Engineer: A lysine on the target, the translationally-controlled tumor protein homolog from Yarrowia lipolytica, touches both side chains and backbone of a 72-residue minibinder.

The target is: MIIFKDVISNDEMCSDAFEPKVVDNVVYEVDCTMIQVAEGDVDIGANPSAEDAEEGVDSDVQTVNNVVHSFRLQSTGFDKKSYLTYLKGYMKSIKNYLAENKPEEVENFEKGAQAYAKKIVANFKDFDFYTGESMDPDGMVALLNYREDGTTPYLIFWKHGIKEEKI

The starting binder is: SEERRRLEISVMRRILRVLEAEPSNEAEVEGAKFVAEVKDGESDVLNDATVLLVFGDPQETIRRVREWLASQ

Co-folded model of the target and the binder:
Amino acid sequence: MIIFKDVISNDEMCSDAFEPKVVDNVVYEVDCTMIQVAEGDVDIGANPSAEDAEEGVDSDVQTVNNVVHSFRLQSTGFDKKSYLTYLKGYMKSIKNYLAENKPEEVENFEKGAQAYAKKIVANFKDFDFYTGESMDPDGMVALLNYREDGTTPYLIFWKHGIKEEKI
Amino acid sequence: SEERRRLEISVMRRILRVLEAEPSNEAEVEGAKFVAEVKDGESDVLNDATVLLVFGDPQETIRRVREWLASQ
Repeated sequence: MIIFKDVISNDEMCSDAFEPKVVDNVVYEVDCTMIQVAEGDVDIGANPSAEDAEEGVDSDVQTVNNVVHSFRLQSTGFDKKSYLTYLKGYMKSIKNYLAENKPEEVENFEKGAQAYAKKIVANFKDFDFYTGESMDPDGMVALLNYREDGTTPYLIFWKHGIKEEKI
Repeated sequence: SEERRRLEISVMRRILRVLEAEPSNEAEVEGAKFVAEVKDGESDVLNDATVLLVFGDPQETIRRVREWLASQ
């Protein structure tokens, strides 16, 4: 299994189990599914399940995005101005990382990232934003959008901001 | 459209004036924020300017904005 970690925060962002696809040689796109999960806490009462049936409420489940849940990605908010401020710092950080560790990738990153960022800027209202579990303010912010069918969510991770760890 | 083109020229001139006065990464961020307020998400020119301000350095931005304005 290959874990995709943020090169800045070291947060686990995704894995090969979710079948990430390289798009435009600059991002991973990961199709997601909505899953139902139980609430994280166990009912502390002496008879948790049988006693709770009195109210007839069995909505202990939540519908969540499978990748967001599996990697504990954290929803965050941006307006266009705050996102552009963040993005300038982030893109500089990734360029510096590549220059030091993978200098042959710098040109492809800059060309691909600019082209992809232009699409994000042009369609900013379509995106939701997620940090890694640590909520590192300098780390990667993954983007969420919907496929053209309107029902399939997908996550976007910057390929050059990911380090792969085989486990 | 002529109306969009006039807006694009006005915005690009403002970007140039600010950066020529103080070419800095902070001025580029402020330029990107200003372009974001223009609320013309369909302008290819303004989207290119935003990307240039985010990815470029101040001198590259000045050079490219000057070139664009001269071609208008």

What surrounds that lysine?

Analyst: It is Lys88, on a helical surface where the target's Leu84, Leu87, Met91 and Val121 lie among Lys80, Lys81, Lys92 and Lys118. Binder helices 2 and 3 cover this patch. Every residue we discuss above position 72 is the target's, and the rest are the binder's. All structures and binding outcomes here are computed predictions, with nothing measured. Each trial is compared with the parent, the best design so far.

Engineer: What does Val54→Ile do in helix 3? The valine rests against Leu87 and Lys88, and its backbone hydrogen-bonds to Lys88.

Analyst: Predicted affinity is about the same, so the parent stays. Isoleucine keeps those contacts and reaches Leu84, apparently for little gain.

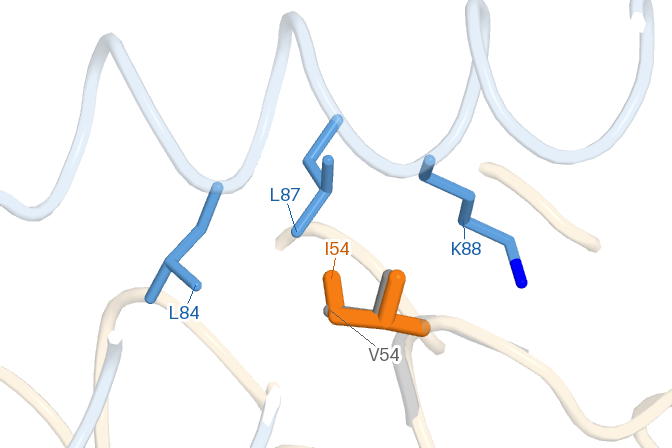
Val54→Ile, with the old side chain gray, the new one orange, and target Leu84, Leu87 and Lys88 blue. Throughout, dashed lines are the polar contacts of just the one model drawn; only those that persist from model to model count as bonds in the text.

Engineer: Asp44, in helix 3, forms a salt bridge with Lys118. What about Asp44→Gln?

Analyst: Predicted affinity decreases sharply. Glutamine finds no lasting partner, and Asn47 loses Lys118 and Ala122. The charge pair probably helps position this end of the helix.

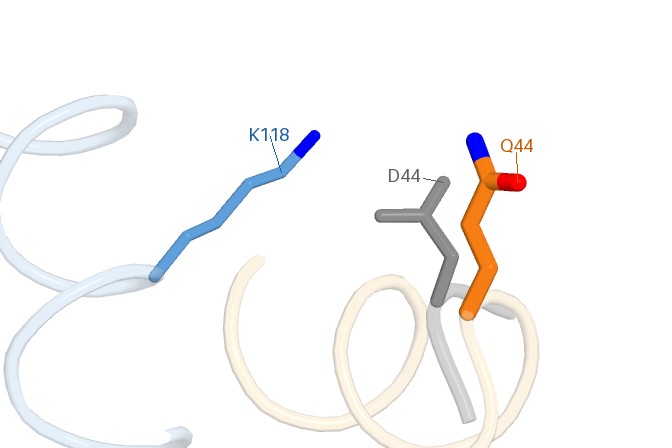
Asp44→Gln beside target Lys118.

Engineer: And Val51→Gln, where helix 3 lies against Gln114 and Lys118?

Analyst: It comes out far behind in the prediction. The binder cannot be placed reliably, so the new contacts are unknown. A flexible polar group may be a poor substitute for compact nonpolar packing.

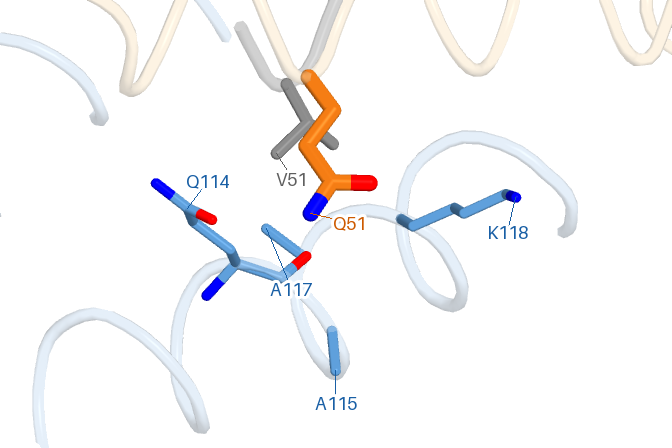
Val51→Gln near target Gln114, Ala117 and Lys118.

Engineer: How does Asn25→Tyr + Asn47→Trp + Val54→Gln fare? Asn25 in helix 2 touches Lys88, while in helix 3 Asn47 touches Lys118 and Ala122, and Val54 meets Leu87 and Lys88.

Analyst: Predicted affinity is much lower, and no dependable arrangement emerges. Added bulk or lost hydrophobic packing could be responsible, but the swaps cannot be separated.

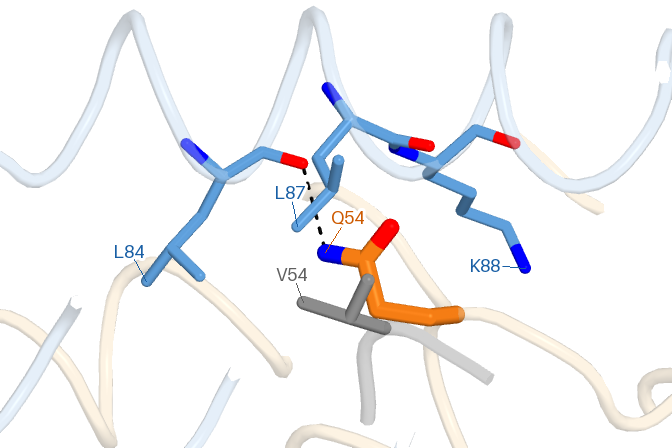
Val54→Gln near target Leu84, Leu87 and Lys88.

Engineer: Take Val29→Thr + Lys33→Glu + Phe34→Tyr in helix 2. Val29 touches Thr85 and Lys88, Lys33 touches Lys81, and Phe34 has no regular target partner.

Analyst: The set is predicted to diminish binding. Thr29 keeps only Thr85, Glu33 adds a hydrogen bond to Thr85, and Tyr34 stays off the target. Ala32 also loses Leu84, so reduced packing may outweigh the new polar contacts.

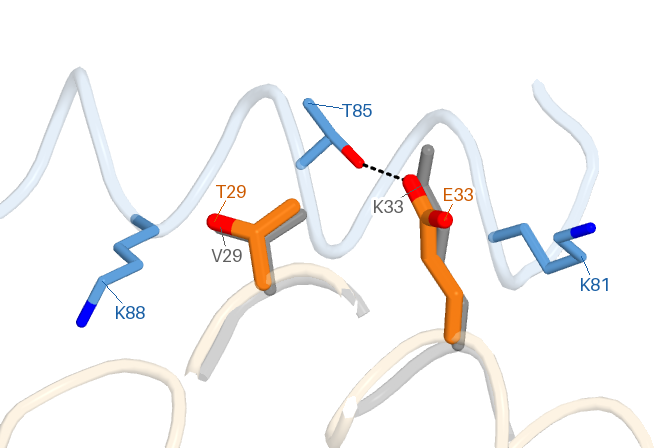
Val29→Thr + Lys33→Glu with target Lys81, Thr85 and Lys88.

Engineer: Thr50 in helix 3 sits against Leu84 and Val121. What happens with Thr50→Met?

Analyst: Predicted affinity decreases greatly. Methionine keeps Leu84 but loses Val121, and helix 2 contacts rearrange. The longer side chain may shift how the binder sits.

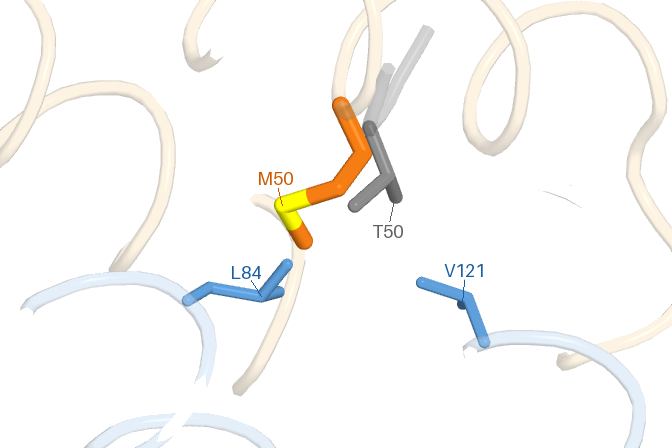
Thr50→Met with target Leu84 and Val121.

Engineer: What about Asn25→Glu + Lys39→Asp + Val54→Ile? Asn25 touches Lys88, Val54 touches Leu87 and Lys88, and Lys39, in a loop, makes no sustained contact.

Analyst: Predicted affinity increases, and this becomes the parent. Glu25 forms a salt bridge with Lys92, Asp39 forms one with Lys80, and Ile54 adds Leu84. Since Ile54 alone changes little, the acids probably help by complementing the lysines, though neither is tested alone.

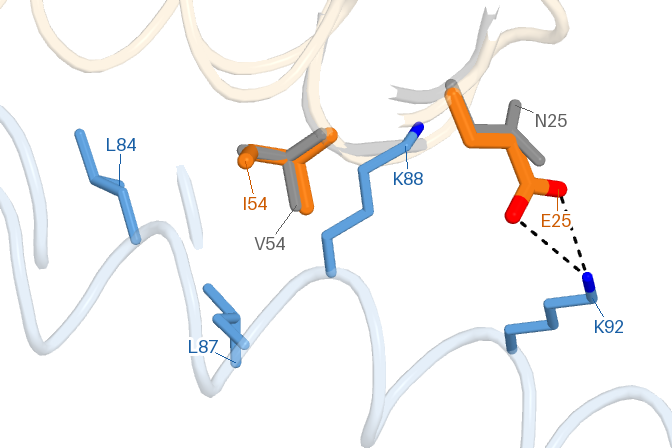
Val54→Ile + Asn25→Glu with target Leu84, Leu87, Lys88 and Lys92.

Engineer: On that parent, how does Thr50→Leu do against the threonine's partners, Leu84 and Val121?

Analyst: It is predicted to be harmless, but is not kept. Leucine holds both partners, and packing gained and lost elsewhere may balance out.

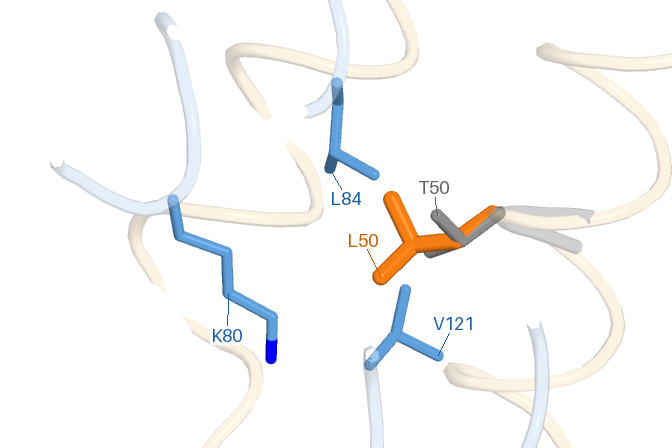
Thr50→Leu near target Lys80, Leu84 and Val121.

Engineer: Ala36 in helix 2 lies against Lys80. What does Ala36→Arg do?

Analyst: The variant falls far behind in the prediction, with no trustworthy placement on the target. A long positive side chain near Lys80 and Lys81 plausibly brings both crowding and repulsion.

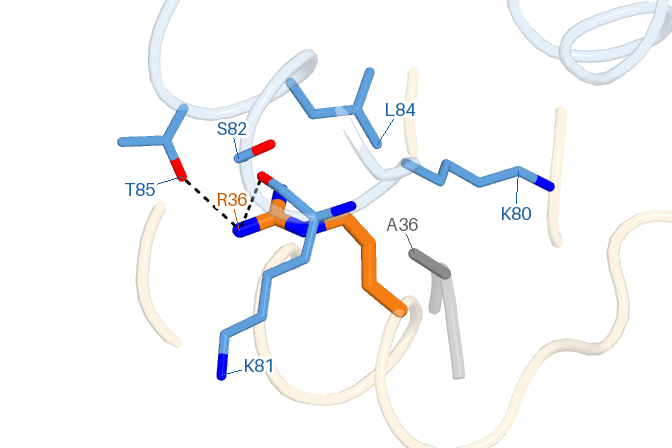
Ala36→Arg near target Lys80, Lys81, Leu84 and Thr85.

Engineer: And Glu25→Gln + Lys33→Asp + Val51→Trp? Glu25 touches Lys88 and pairs with Lys92, Lys33 touches Lys81, and Val51 meets Gln114 and Lys118.

Analyst: Together they are predicted to be very harmful. Trp51 spreads onto Leu84, Leu87, Ala117 and Val121, and Asp33 hydrogen-bonds to Thr85. But Gln25 trades the Lys92 salt bridge for a hydrogen bond, and Asp39 loses Lys80. The wider packing may not repay the lost charge pairs.

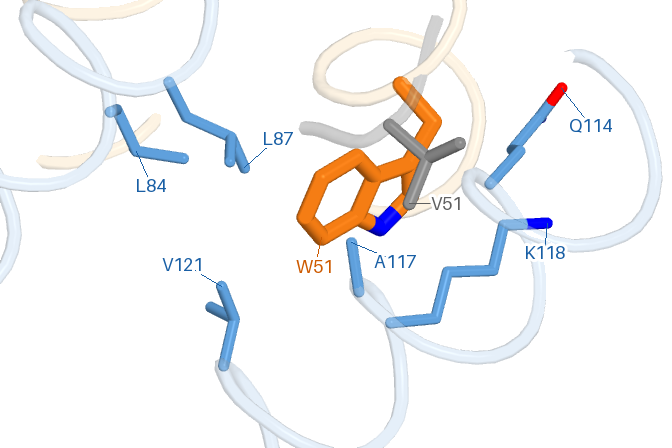
Val51→Trp among target Leu84, Leu87, Gln114, Ala117, Lys118 and Val121.

Engineer: Loop residue Gly41 only grazes Ala122. What about Gly41→Val?

Analyst: It comes out ahead in the prediction and is carried forward. Valine has no persistent target contact, Ala36 gains Lys81, and the Asp39 salt bridge disappears. The contacts do not explain the gain, though valine might stiffen the loop.

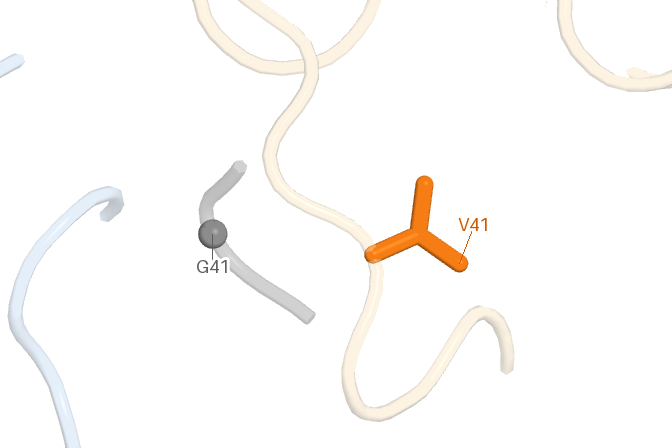
Gly41→Val, with the old binder laid onto the new pose and no target residue near enough to draw.

Engineer: With Val41 in place, what does Thr50→Leu do at Leu84 and Val121?

Analyst: Here predicted affinity is much lower. Leucine keeps both partners, but Val29, Ala32 and Glu37 lose packing against Thr85, Leu84 and Lys81 respectively. The cost may lie in how helix 2 settles in this parent.

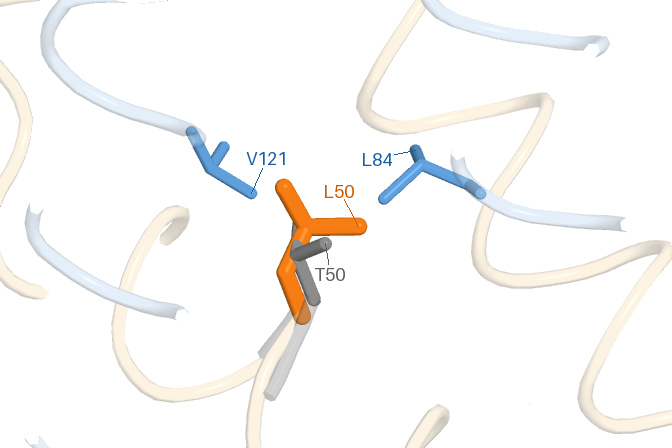
Thr50→Leu beside target Leu84 and Val121.

Engineer: What about Lys33→Glu alone, where the binder's lysine lies against Lys81?

Analyst: Predicted affinity decreases. Glu33 does form a salt bridge with Lys81, but Val29 loses Thr85 and Lys88, and Ala32 loses Leu84. The charge pair seems to come at the expense of neighboring packing.

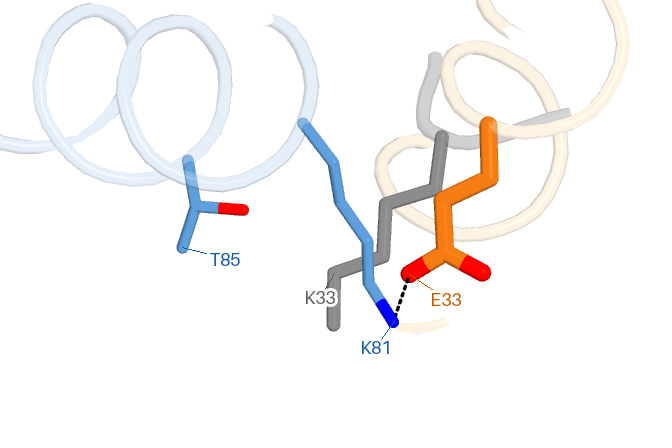
Lys33→Glu with target Lys81 and Thr85.

Engineer: And Asn47→Val, where the asparagine touches Lys118 and Ala122?

Analyst: Predicted affinity is essentially unchanged, and the parent stands. Valine adds Val121 and Asp39 regains Lys80, while Asp44 loses its bridge to Lys118. These changes may cancel.

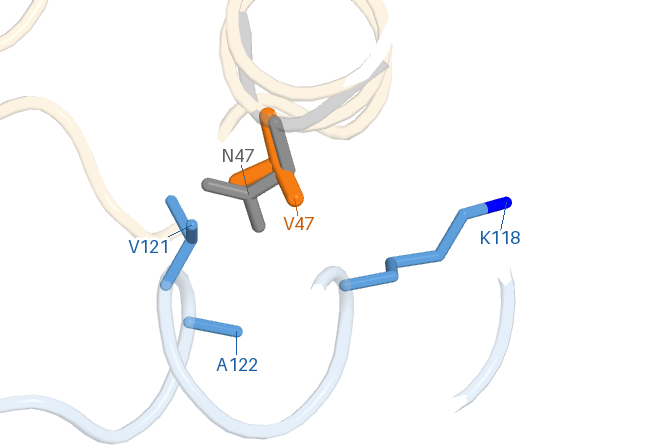
Asn47→Val with target Lys118, Val121 and Ala122.

Engineer: Ala32 in helix 2 touches Leu84. How does Ala32→Ile fare?

Analyst: It is predicted to boost binding slightly and joins the parent. Isoleucine spans Leu84 and Lys88, whose long side chain offers nonpolar surface. Val29 and Glu37 lose packing, which may limit the benefit.

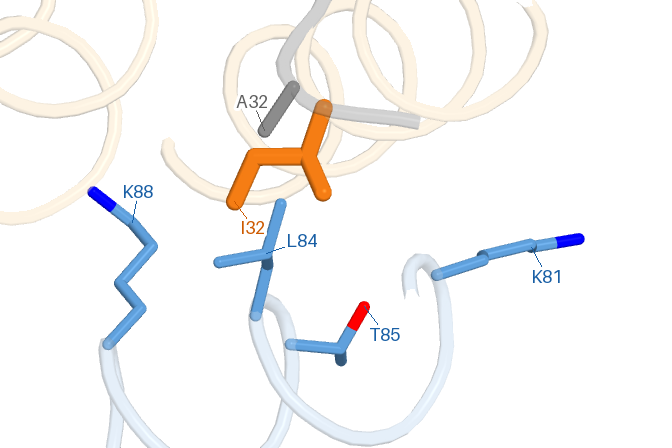
Ala32→Ile among target Lys81, Leu84, Thr85 and Lys88.

Engineer: With Ile32 present, Thr50 still meets Leu84 and Val121. What does Thr50→Leu do now?

Analyst: It comes out about level in the prediction, so threonine stays. Leucine again holds both partners, and this time helix 2 gains contacts. Its effect appears to depend on the surrounding sequence.

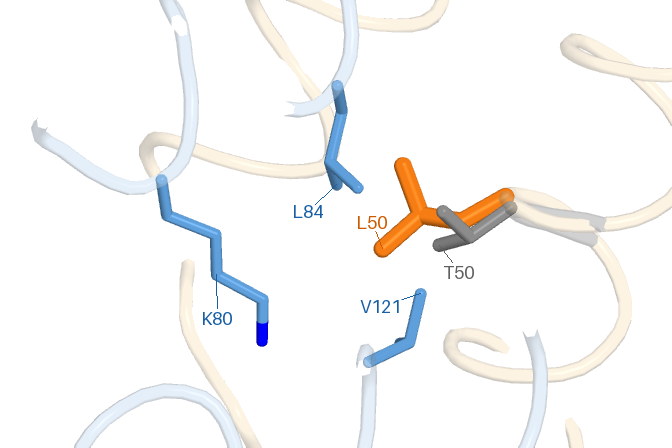
Thr50→Leu with target Lys80, Leu84 and Val121.

Engineer: Phe55 in helix 3 lies against Met91, Ala113, Gln114 and Ala117. What about Phe55→Lys?

Analyst: Predicted affinity is lower. Lysine retains only Gln114, and Ile54 loses Leu87. A flexible charged chain probably cannot cover this largely nonpolar patch as the ring does.

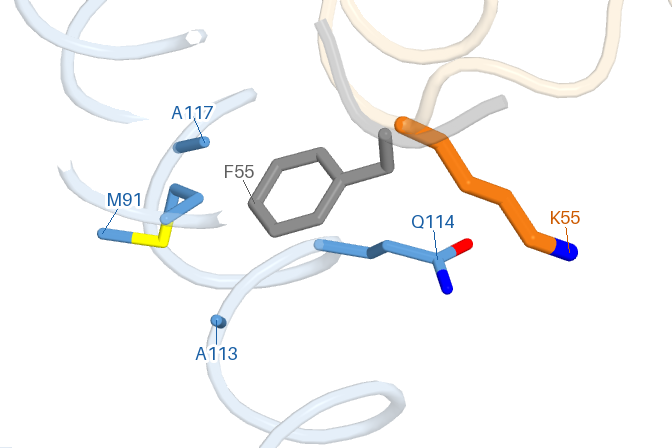
Phe55→Lys with target Met91, Ala113, Gln114 and Ala117.

Engineer: And Glu28→Leu in helix 2? The glutamate lies along Lys88 and forms a salt bridge with it.

Analyst: Predicted affinity barely moves, and the swap is not kept. Leucine preserves the packing, while Glu25 switches its salt bridge from Lys92 to Lys88, perhaps compensating.

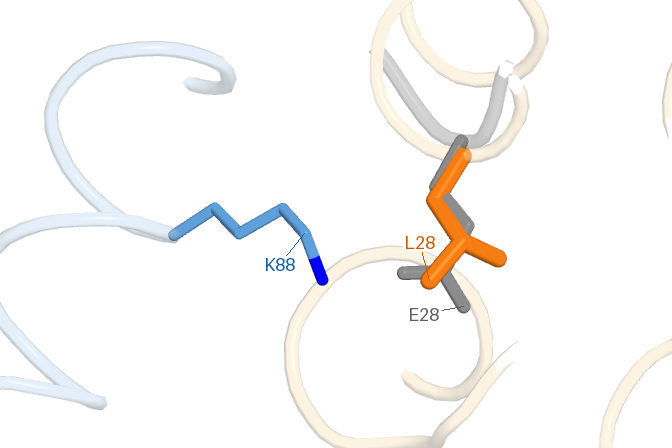
Glu28→Leu beside target Lys88.

Engineer: What happens with Val29→Trp + Lys33→Gln + Asn47→Trp? Val29 now just brushes Thr85 and Lys88, Lys33 touches Lys81, and Asn47 touches Lys118 and Ala122.

Analyst: The combination is predicted to diminish binding greatly. Trp29 covers Thr85, Lys88 and Gly89, Gln33 loses hold of the target, and Trp47 moves to Lys80, Leu84 and Val121. Asp44 loses Lys118, and Asp39 approaches the like-charged Asp79. The large rings may displace the binder, though no single swap can be blamed.

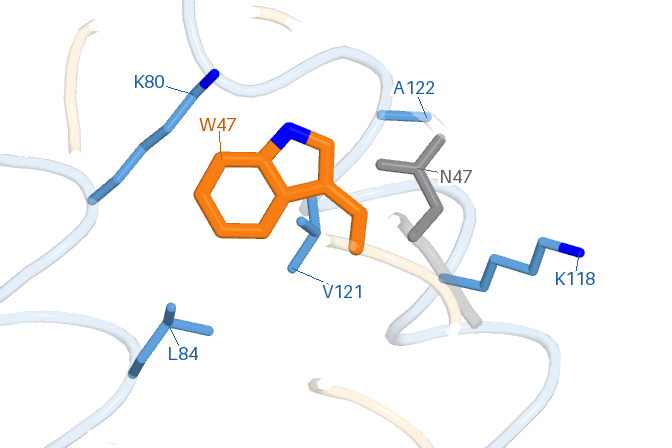
Asn47→Trp among target Lys80, Leu84, Lys118, Val121 and Ala122.

Engineer: Which design is best overall?

Analyst: The one carrying Asn25→Glu + Ala32→Ile + Lys39→Asp + Gly41→Val + Val54→Ile. Its predicted affinity is far higher than the starting binder's, and its interface is modelled with confidence.

Its sequence is: SEERRRLEISVMRRILRVLEAEPSEEAEVEGIKFVAEVDDVESDVLNDATVLLIFGDPQETIRRVREWLASQ

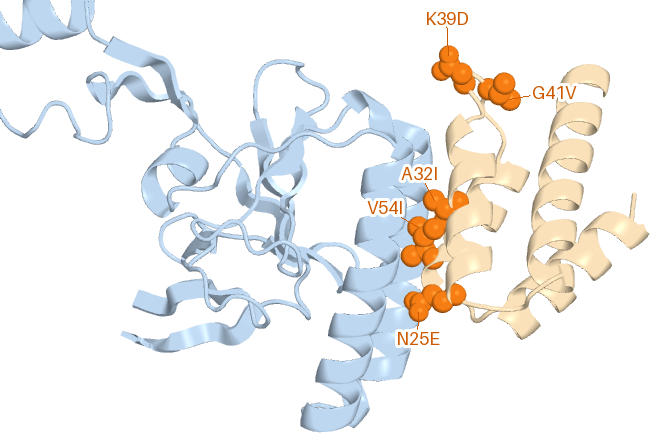
The whole final complex, with the target pale blue, the binder pale orange, and side chains that differ from the start as orange spheres.

Engineer: So what does this target want from a binder?

Analyst: The predictions favor a fitted nonpolar center bordered by acids. In the center, Ile32 covers Leu84 and Lys88, valine or isoleucine at 54 meets Leu87, and compact Val51 lies against Gln114 and Lys118. The Phe55 ring covers the patch around Met91. Threonine is the safest choice at 50, where leucine at best ties and methionine falls far behind.

Around the edge, Glu25 pairs with Lys92, Glu28 with Lys88, and Asp44 and Asp48 with Lys118, while the Leu53 backbone hydrogen-bonds to Lys88. The predictions favor keeping the acid at 44, whereas 28 tolerates leucine. They also prefer valine to glycine at loop position 41, without a clear contact to explain it.

They disfavor arginine in place of small Ala36, glutamine at 51, lysine at 55, and all the tested combinations that introduce tryptophan. Even among so many target lysines, an acid is not always predicted to be helpful: position 33 does better as lysine than as glutamate, probably because a new salt bridge is worth little if the packing beside it suffers.